# Reading an antibody interface on bacterial thioredoxin

The starting design is an antibody Fv that sits against a bacterial thioredoxin, with its heavy chain making most of the contacts. Residues are numbered sequentially along each chain.

Target sequence: MIDVKDMDEYLGLIKSSKAVCALFTAQWCPDCQALKPIMPDLEEEYKEVCDFISLDRDAFIDLCQEKDIYGIPSFIVFQDGLELGRFVSKDAKTKAEIDAFLKKTLKI

Starting design: VH: QVQLVQSGAEVKKPGSSVKVSCKASGGSISRQVISWVRQAPGQGLEWMGWILPFYDKTNYAQKFQGRVIITADESSNTAYMELNSLKSEDTAVYYCAKAADPDDDDYDNETYFAFDIWGQGTMVTVSS VL: DIVLTQTPLSLPVSLGDQASISCRSSQSLLPYNAELFLHWYLQKPGQSPKLLIYKGSNRASGVPDRFSGSGSGTDFTLKISRVEAEDLGVYFCSQVQDDATVTFGAGTKLELK

Computed backbone of the complex, before any changes:
């Protein structure tokens, strides 16, 4: 998973014709730490249809405010620079919930 | 409203272990971050670790890594802190504390480290 | 690791005085938003700590308007506009680190002259 460093990299990555799932996260967040062990399985499972990137919520706080990302961990799927769907909340998210979101959003 | 009630005071010998309980009522601890904080007599507060019971995820202060075990039993709505290889310096009041709930409109993910509900404290005395 | 330095360690006051307590961190968790992770507690004699201010400036439920928090970066202040007897005790600041561990300041004892 690519750890996004700045806005230029973010803007470039979300313009991909292959779907890109952006994870908004933070190291200090207990819910985000609980998510770490399941992310490699998700990346492998969806590798043919979706790439995964991560953004530090605090480094990208202005972007998070603009996009109304009010909680972490949260997911947004992009394709061709357009938002296809989002899973935004303050709560921890289970693998099953993320799977359901990705299948719905990617129409698979 | 959530309340936290801890087990009673304990007197222990050096080299032994103690396990303090923290029972919650008025709400589930499942999706709550529960921390343990101690206070030696006349001293300040020292954070020991937290548990997020739903994921059985723990995190410990490095000073206590290898000596502290924090667990939770969701069926009894109770968190536990076990401290091993006790020394006289471990004499303290041990508190459990619940983080402010991020689902409340006034709180968010940063409030996982704002401890809004505290147990009454458990005095643990370690003496020969 | 972050060290939180509180000053003064002891603050003698008369009732009705304004009081000011400082908390300084050795480094910021986040240079832009450090106040979001800074919290204040009051521990009255013989009691458990009680949340007073969260995220730098927000009063917890039931906390009177005479309490205010401010600051950014590494420097944070708790002010009491008019000290009342119920405000006496030890004030602690806290901050989370990048590894989701927590640090407390050493405390400031607010006491009568």
């Amino acid at each position: 998973m690519i750890d996004v460093k700045d806005m230029d990299e973010y803007l470039g990555l979300i313009k991909s014709s292959k779907a890109v799932c952006a994870l908004f996260t933070a190291q200090w967040c207990p819910d985000c730490q609980a998510l770490k062990p399941i992310m490699p399985d998700l990346e492998e499972e969806y590798k043919e249809v979706c790439d995964f990137i991560s953004l530090d919520r605090d480094a990208f706080i202005d972007l998070c405010q603009e996009k109304d990302i009010y909680g972490i961990p949260s997911f947004i799927v992009f394709q061709d620079g357009l938002e296809l769907g989002r899973f935004v909340s303050k709560d921890a998210k289970t693998k099953a919930e993320i799977d359901a979101f990705l299948k719905k959003t990617l129409k698979i | 409203q959530v309340q936290l009630v801890q087990s009673g005071a304990e007197v222990k010998k050096p080299g032994s272990s103690v396990k303090v309980s923290c029972k919650a009522s008025g709400g589930s601890i499942s999706r709550q971050v529960i921390s343990w904080v101690r206070q030696a007599p006349g001293q300040g507060l020292e954070w020991m670790g937290w548990i997020l019971p739903f994921y059985d995820k723990t995190n410990y202060a490095q000073k206590f890594q290898g000596r502290v075990i924090i667990t939770a039993d969701e069926s009894s709505n109770t968190a536990y802190m076990e401290l091993n290889s006790l020394k006289s310096e471990d004499t303290a009041v041990y508190y459990c504390a619940k983080a402010a709930d991020p689902d409340d409109d006034d709180y968010d993910n940063e409030t996982y480290f704002a401890f809004d509900i505290w147990g009454q404290g458990t005095m643990v005395t370690v003496s020969s | 690791d972050i060290v939180l330095t509180q000053t003064p360690l002891s603050l003698p006051v008369s009732l009705g005085d304004q009081a000011s307590i400082s908390c300084r961190s050795s480094q910021s968790l986040l240079p832009y938003n450090a106040e979001l992770f800074l919290h204040w507690y009051l521990q009255k004699p013989g009691q458990s700590p009680k949340l007073l201010i969260y995220k730098g400036s927000n009063r917890a439920s039931g906390v009177p308007d005479r309490f205010s928090g401010s600051g950014s970066g590494t420097d944070f202040t708790l002010k009491i506009s008019r000290v009342e007897a119920e405000d006496l005790g030890v004030y602690f600041c806290s901050q989370v680190q990048d590894d989701a561990t927590v640090t407390f300041g050493a405390g400031t004892k607010l006491e009568l002259k």

Loops from both chains gather around the target's W28 and P30. Heavy CDR-H2 lies along the helix carrying the target's D31, Q33 and A34 and reaches its K93 and T94, while CDR-H3 hydrogen-bonds to the target's backbone at I72 and K90.

Nothing here was tested at the bench, so every structure and every change in binding is a model's prediction. Each round modifies the working design, the most favorable one so far.

## The heavy chain beside the target's helix

What does heavy Y55F do? The tyrosine packs against the target's A34 and A92 and hydrogen-bonds to the backbone of K93. Predicted affinity falls sharply, and the starting design stays. The variant cannot be placed on the target with confidence, so its contacts are unknown. Phenylalanine lacks only the hydroxyl, which suggests that the hydrogen bond matters.

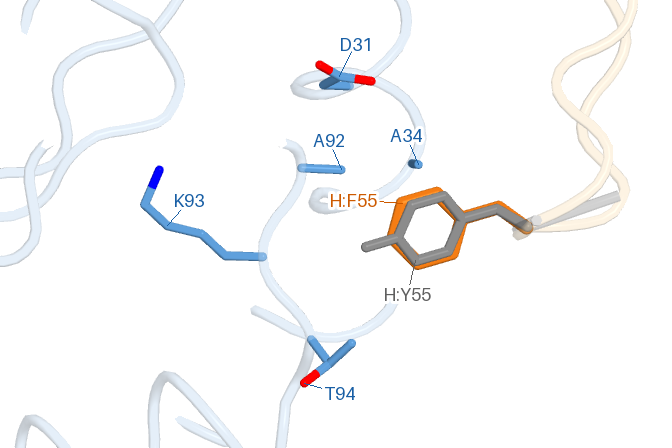
Heavy Y55F laid onto the earlier pose near D31, A34 and A92 to T94, with the old side chain gray, the new one orange and target residues blue. These views use one predicted model apiece and draw its polar contacts as dashes; the text goes by what most predictions agree on, which may be fewer bonds.

How do heavy K57S and heavy D116A fare together? The lysine rests on the target's Q33, while the aspartate has no steady target contact. The pair is expected to enhance affinity, and both substitutions enter the working design. Serine only grazes the target's A34, and alanine makes no steady contact. Elsewhere, heavy Y112 gains a hydrogen bond to the target's K90 backbone, and heavy E110 no longer crowds the like charge of the target's D58. Those shifts may help, but neither substitution can be credited alone.

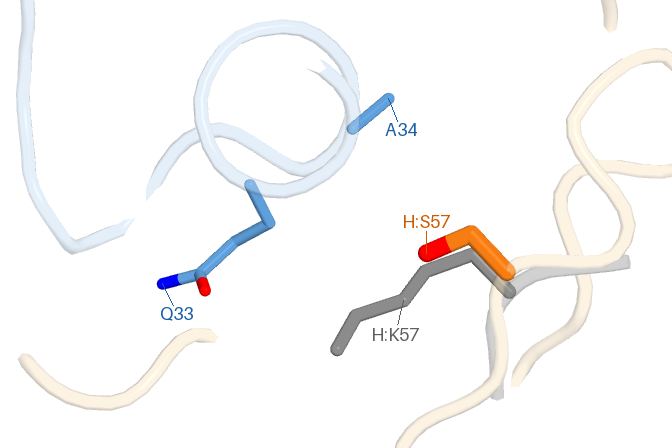
Heavy K57S beside the target's Q33 and A34.

## The light chain around W28

What follows from light L38F? This CDR-L1 leucine has no steady contact with the target. Predicted affinity holds about level, and the leucine stays. Phenylalanine does not engage the target either, which probably explains the indifference, although light V96 loses its packing on the target's W28.

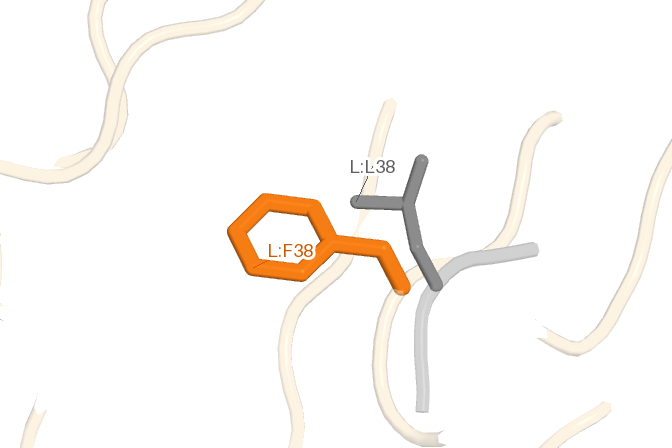
Light L38F, with no target residue close enough to draw.

What about light V96F? In the working design, this CDR-L3 valine packs directly on the target's W28. The substitution is expected to reduce affinity and is dropped. Phenylalanine still touches W28, and light D98 even gains a backbone hydrogen bond to it. The contacts do not explain the loss, though a large ring may fit awkwardly where a compact side chain sat.

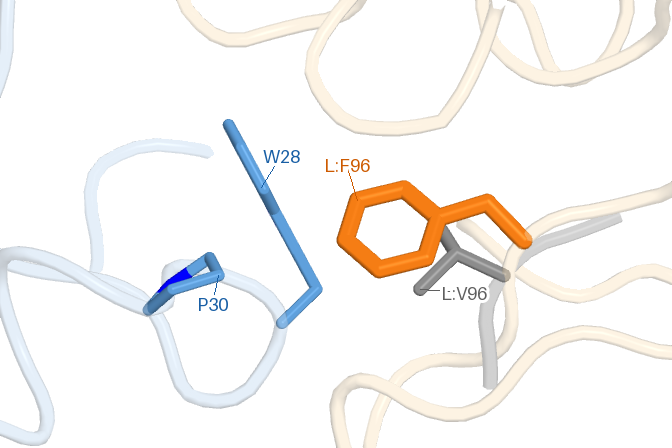
Light V96F next to the target's W28 and P30.

## The loops around K90 and P30

How does the interface respond to heavy Y107K? The tyrosine uses its backbone to hydrogen-bond to the target's K90. Predicted affinity is essentially unchanged, so tyrosine remains. Lysine keeps that bond and adds a salt bridge to the target's D91, while heavy D108 forms another with K90. Exposed salt bridges often barely repay the cost of displacing water, which may be the case here.

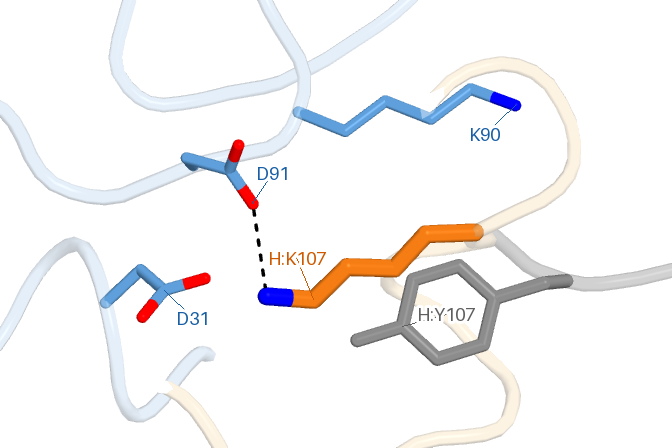
Heavy Y107K with the target's D31, K90 and D91.

What happens when heavy W50I is paired with light D98N? The tryptophan packs on the target's P30, and the aspartate just brushes its Q27 and W28. Predicted affinity falls steeply, and neither substitution is kept.

Asparagine remains as peripheral as aspartate was, but isoleucine scarcely reaches P30. Heavy V33 also leaves P30, and heavy N109 and Y112 lose their hydrogen bonds to the target's K90 backbone. Proline packs well against a broad aromatic face, so losing the tryptophan is the likelier cause, though the pairing leaves this unproven.

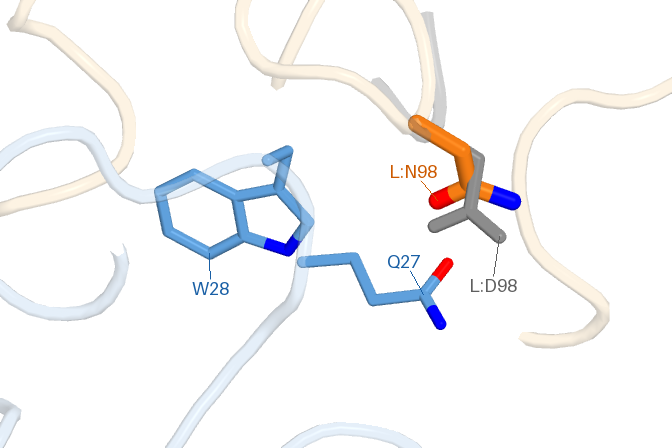
Light D98N near the target's Q27 and W28.

What comes of heavy A100P? This alanine, near the base of CDR-H3, has no steady target contact. Predicted affinity rises, and proline joins the working design.

Proline makes no steady contact either, but its surroundings shift. Heavy R31 forms a salt bridge with the target's E97, heavy D108 forms one with K90, and heavy Y107 trades its hydrogen bond to K90 for packing. Because proline restricts the backbone, it may hold the long loop in a shape that suits the target.

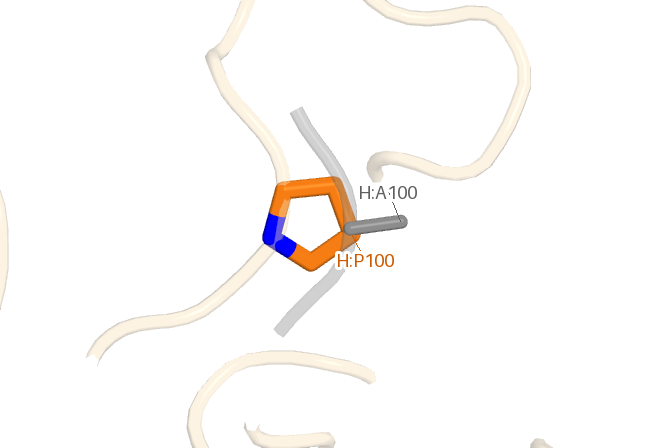
Heavy A100P, with no target residue near enough to show.

Where do heavy Y112R and light F37S lead? The tyrosine covers the target from W28 through D31 and hydrogen-bonds to D31, while the phenylalanine packs on W28. The pair is expected to leave affinity about where it was and is not carried forward. Arginine keeps contact with P30 and forms a salt bridge with D31, while serine has no steady contact. The new charge pair may offset the lost aromatic packing, but the individual effects cannot be separated.

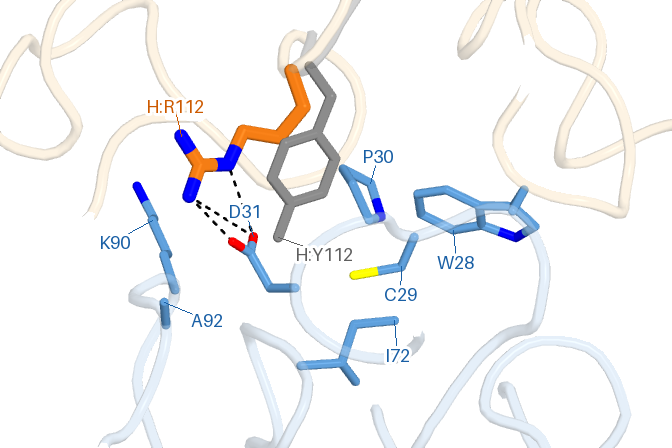
Heavy Y112R among the target's W28 to D31, I72, K90 and A92.

## The heavy loops against the target's backbone

What is the effect of heavy F54Y? The phenylalanine packs on the target's T94. The substitution is expected to enhance affinity and becomes part of the working design.

Tyrosine still packs on T94, with no hydrogen bond of its own to the target. Its neighbor, heavy Y55, now reaches the target's L35 and bonds to the K95 backbone, and heavy Y112 bonds to the I72 backbone. The benefit seems indirect, perhaps because a more polar ring lets the loop settle differently.

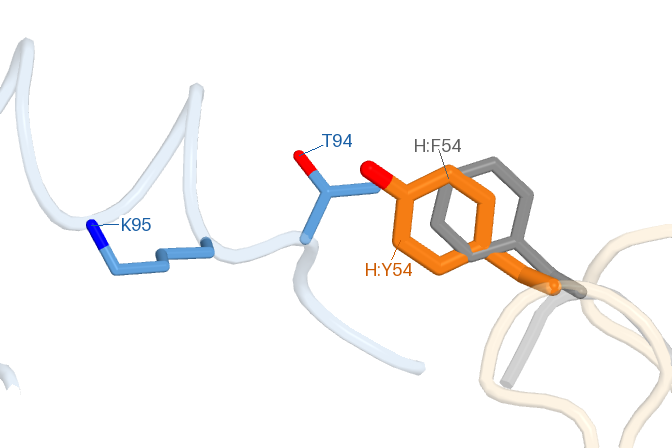
Heavy F54Y beside the target's T94 and K95.

How does heavy N109V play out? The asparagine packs on the target's W28, G71 and I72 and hydrogen-bonds to the backbone at I72 and K90. Predicted affinity falls, so asparagine is retained. Valine still touches W28 and I72 but makes neither hydrogen bond, and the salt bridge between heavy D108 and the target's K90 disappears. A nonpolar side chain probably leaves these backbone groups covered without a partner.

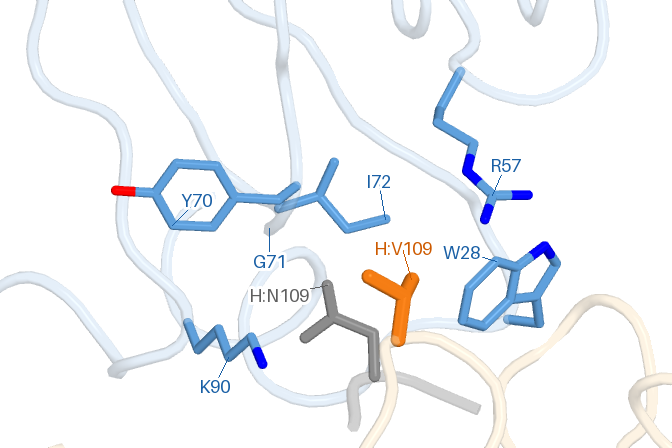
Heavy N109V with the target's W28, R57, Y70 to I72 and K90.

What does heavy Y55L bring? The tyrosine now packs on the target's A34, L35, I38 and K93 and hydrogen-bonds to the backbone at K93 and K95. Leucine is expected to reduce affinity greatly and is set aside. It touches only A34 and makes neither bond. It appears too short to fill the site, and it has no polar group to offer.

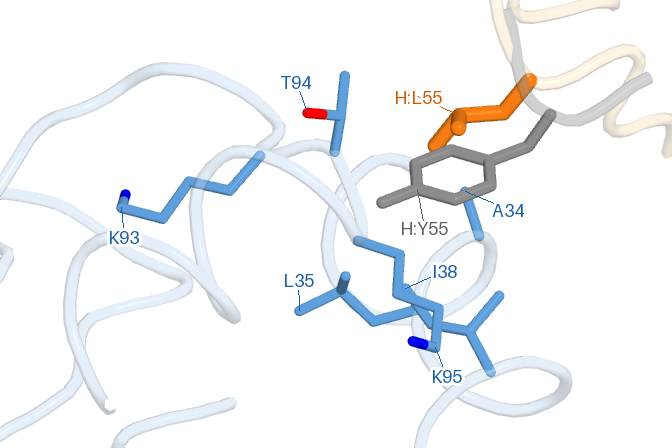
Heavy Y55L near the target's A34, L35, I38 and K93 to K95.

And heavy Y55W? It replaces the same tyrosine, which spans the target's A34 helix and the backbone at K93 and K95. Predicted affinity barely moves, and tyrosine stays. Tryptophan packs on the target's A34, A92, K93 and T94 and preserves the hydrogen bond to K93. Like tyrosine, it combines an aromatic surface with a hydrogen-bond donor, which may be why it succeeds as a stand-in where phenylalanine and leucine do not.

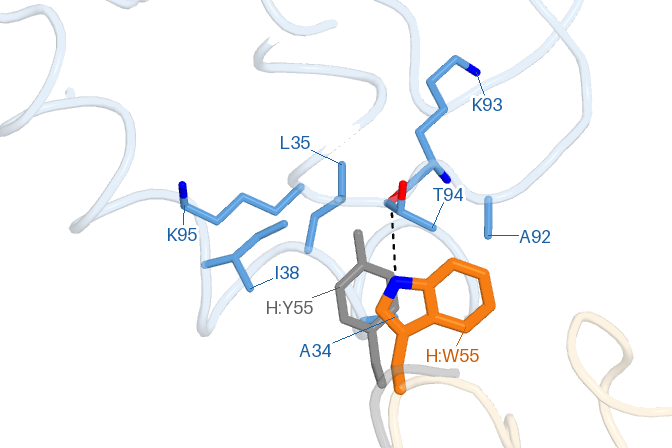
Heavy Y55W among the target's A34, L35, I38 and A92 to K95.

## CDR-L3 and CDR-H2 on either side of P30

What does light D98G change? The aspartate only skims the target's Q27 and W28. No real change in affinity is expected, and the working design keeps aspartate. Glycine skims the same residues, so the side chain seems to contribute little. That strengthens the suspicion that heavy W50I drove the earlier paired loss, although asparagine was never tried alone here.

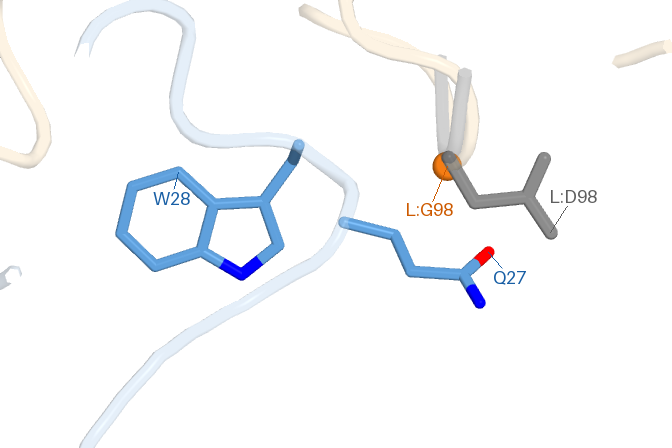
Light D98G beside the target's Q27 and W28.

How does heavy Y55R compare? Here again the tyrosine packs on the target's A34, L35, I38 and K93 and bonds to its backbone. Predicted affinity falls, and the substitution is left behind. Arginine touches only A34 and makes neither backbone bond, despite having donors to spare. A donor apparently needs a rigid ring to position it and fill the surrounding space.

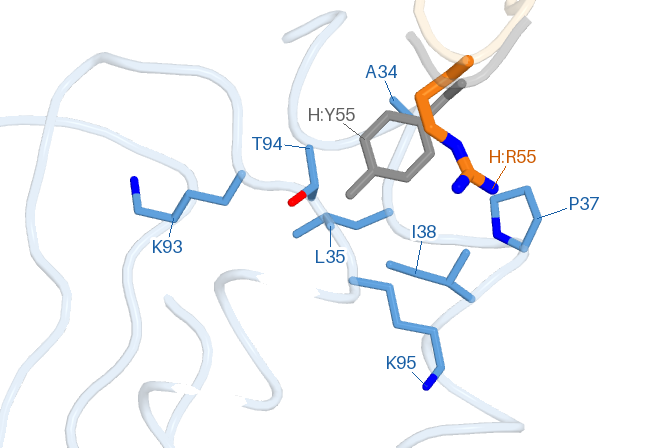
Heavy Y55R near the target's A34, L35, P37, I38 and K93 to K95.

## What this thioredoxin wants from a binder

The best design carries heavy F54Y, K57S, A100P and D116A, with the light chain unchanged. Its predicted affinity is far above that of the start, and its interface is modelled with confidence.

Final design: VH: QVQLVQSGAEVKKPGSSVKVSCKASGGSISRQVISWVRQAPGQGLEWMGWILPYYDSTNYAQKFQGRVIITADESSNTAYMELNSLKSEDTAVYYCAKAPDPDDDDYDNETYFAFAIWGQGTMVTVSS VL: DIVLTQTPLSLPVSLGDQASISCRSSQSLLPYNAELFLHWYLQKPGQSPKLLIYKGSNRASGVPDRFSGSGSGTDFTLKISRVEAEDLGVYFCSQVQDDATVTFGAGTKLELK

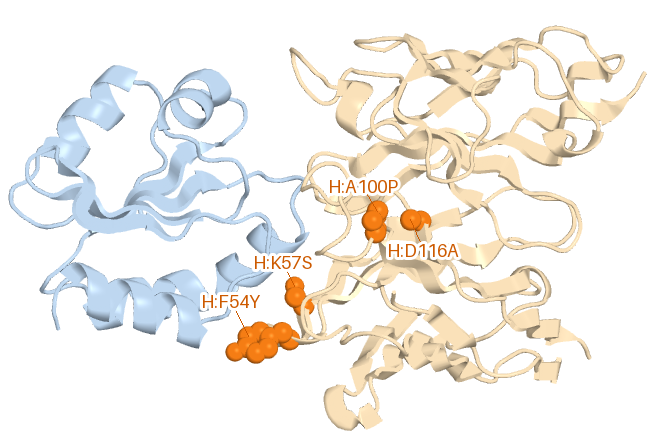
The final complex, with the target pale blue, the binder pale orange and side chains that differ from the start as orange spheres.

The predictions favor covering the target's W28 and P30 with nonpolar surface. That means keeping tryptophan at heavy 50 and a compact valine at light 96, supported by heavy Y112 and F113 and light F37.

They also favor polar partners for the target's exposed backbone. Heavy 55 needs an aromatic ring with a donor, tyrosine or tryptophan, facing K93. Heavy 109 does better with asparagine than valine against I72 and K90. Around these anchors, the model prefers tyrosine at heavy 54, proline at heavy 100, and serine at heavy 57 together with alanine at heavy 116.

The changes to avoid are those that strip away the backbone hydrogen bonds, add bulk at light 96 or, probably, shrink heavy 50. An extra salt bridge alone is no assurance of higher predicted affinity.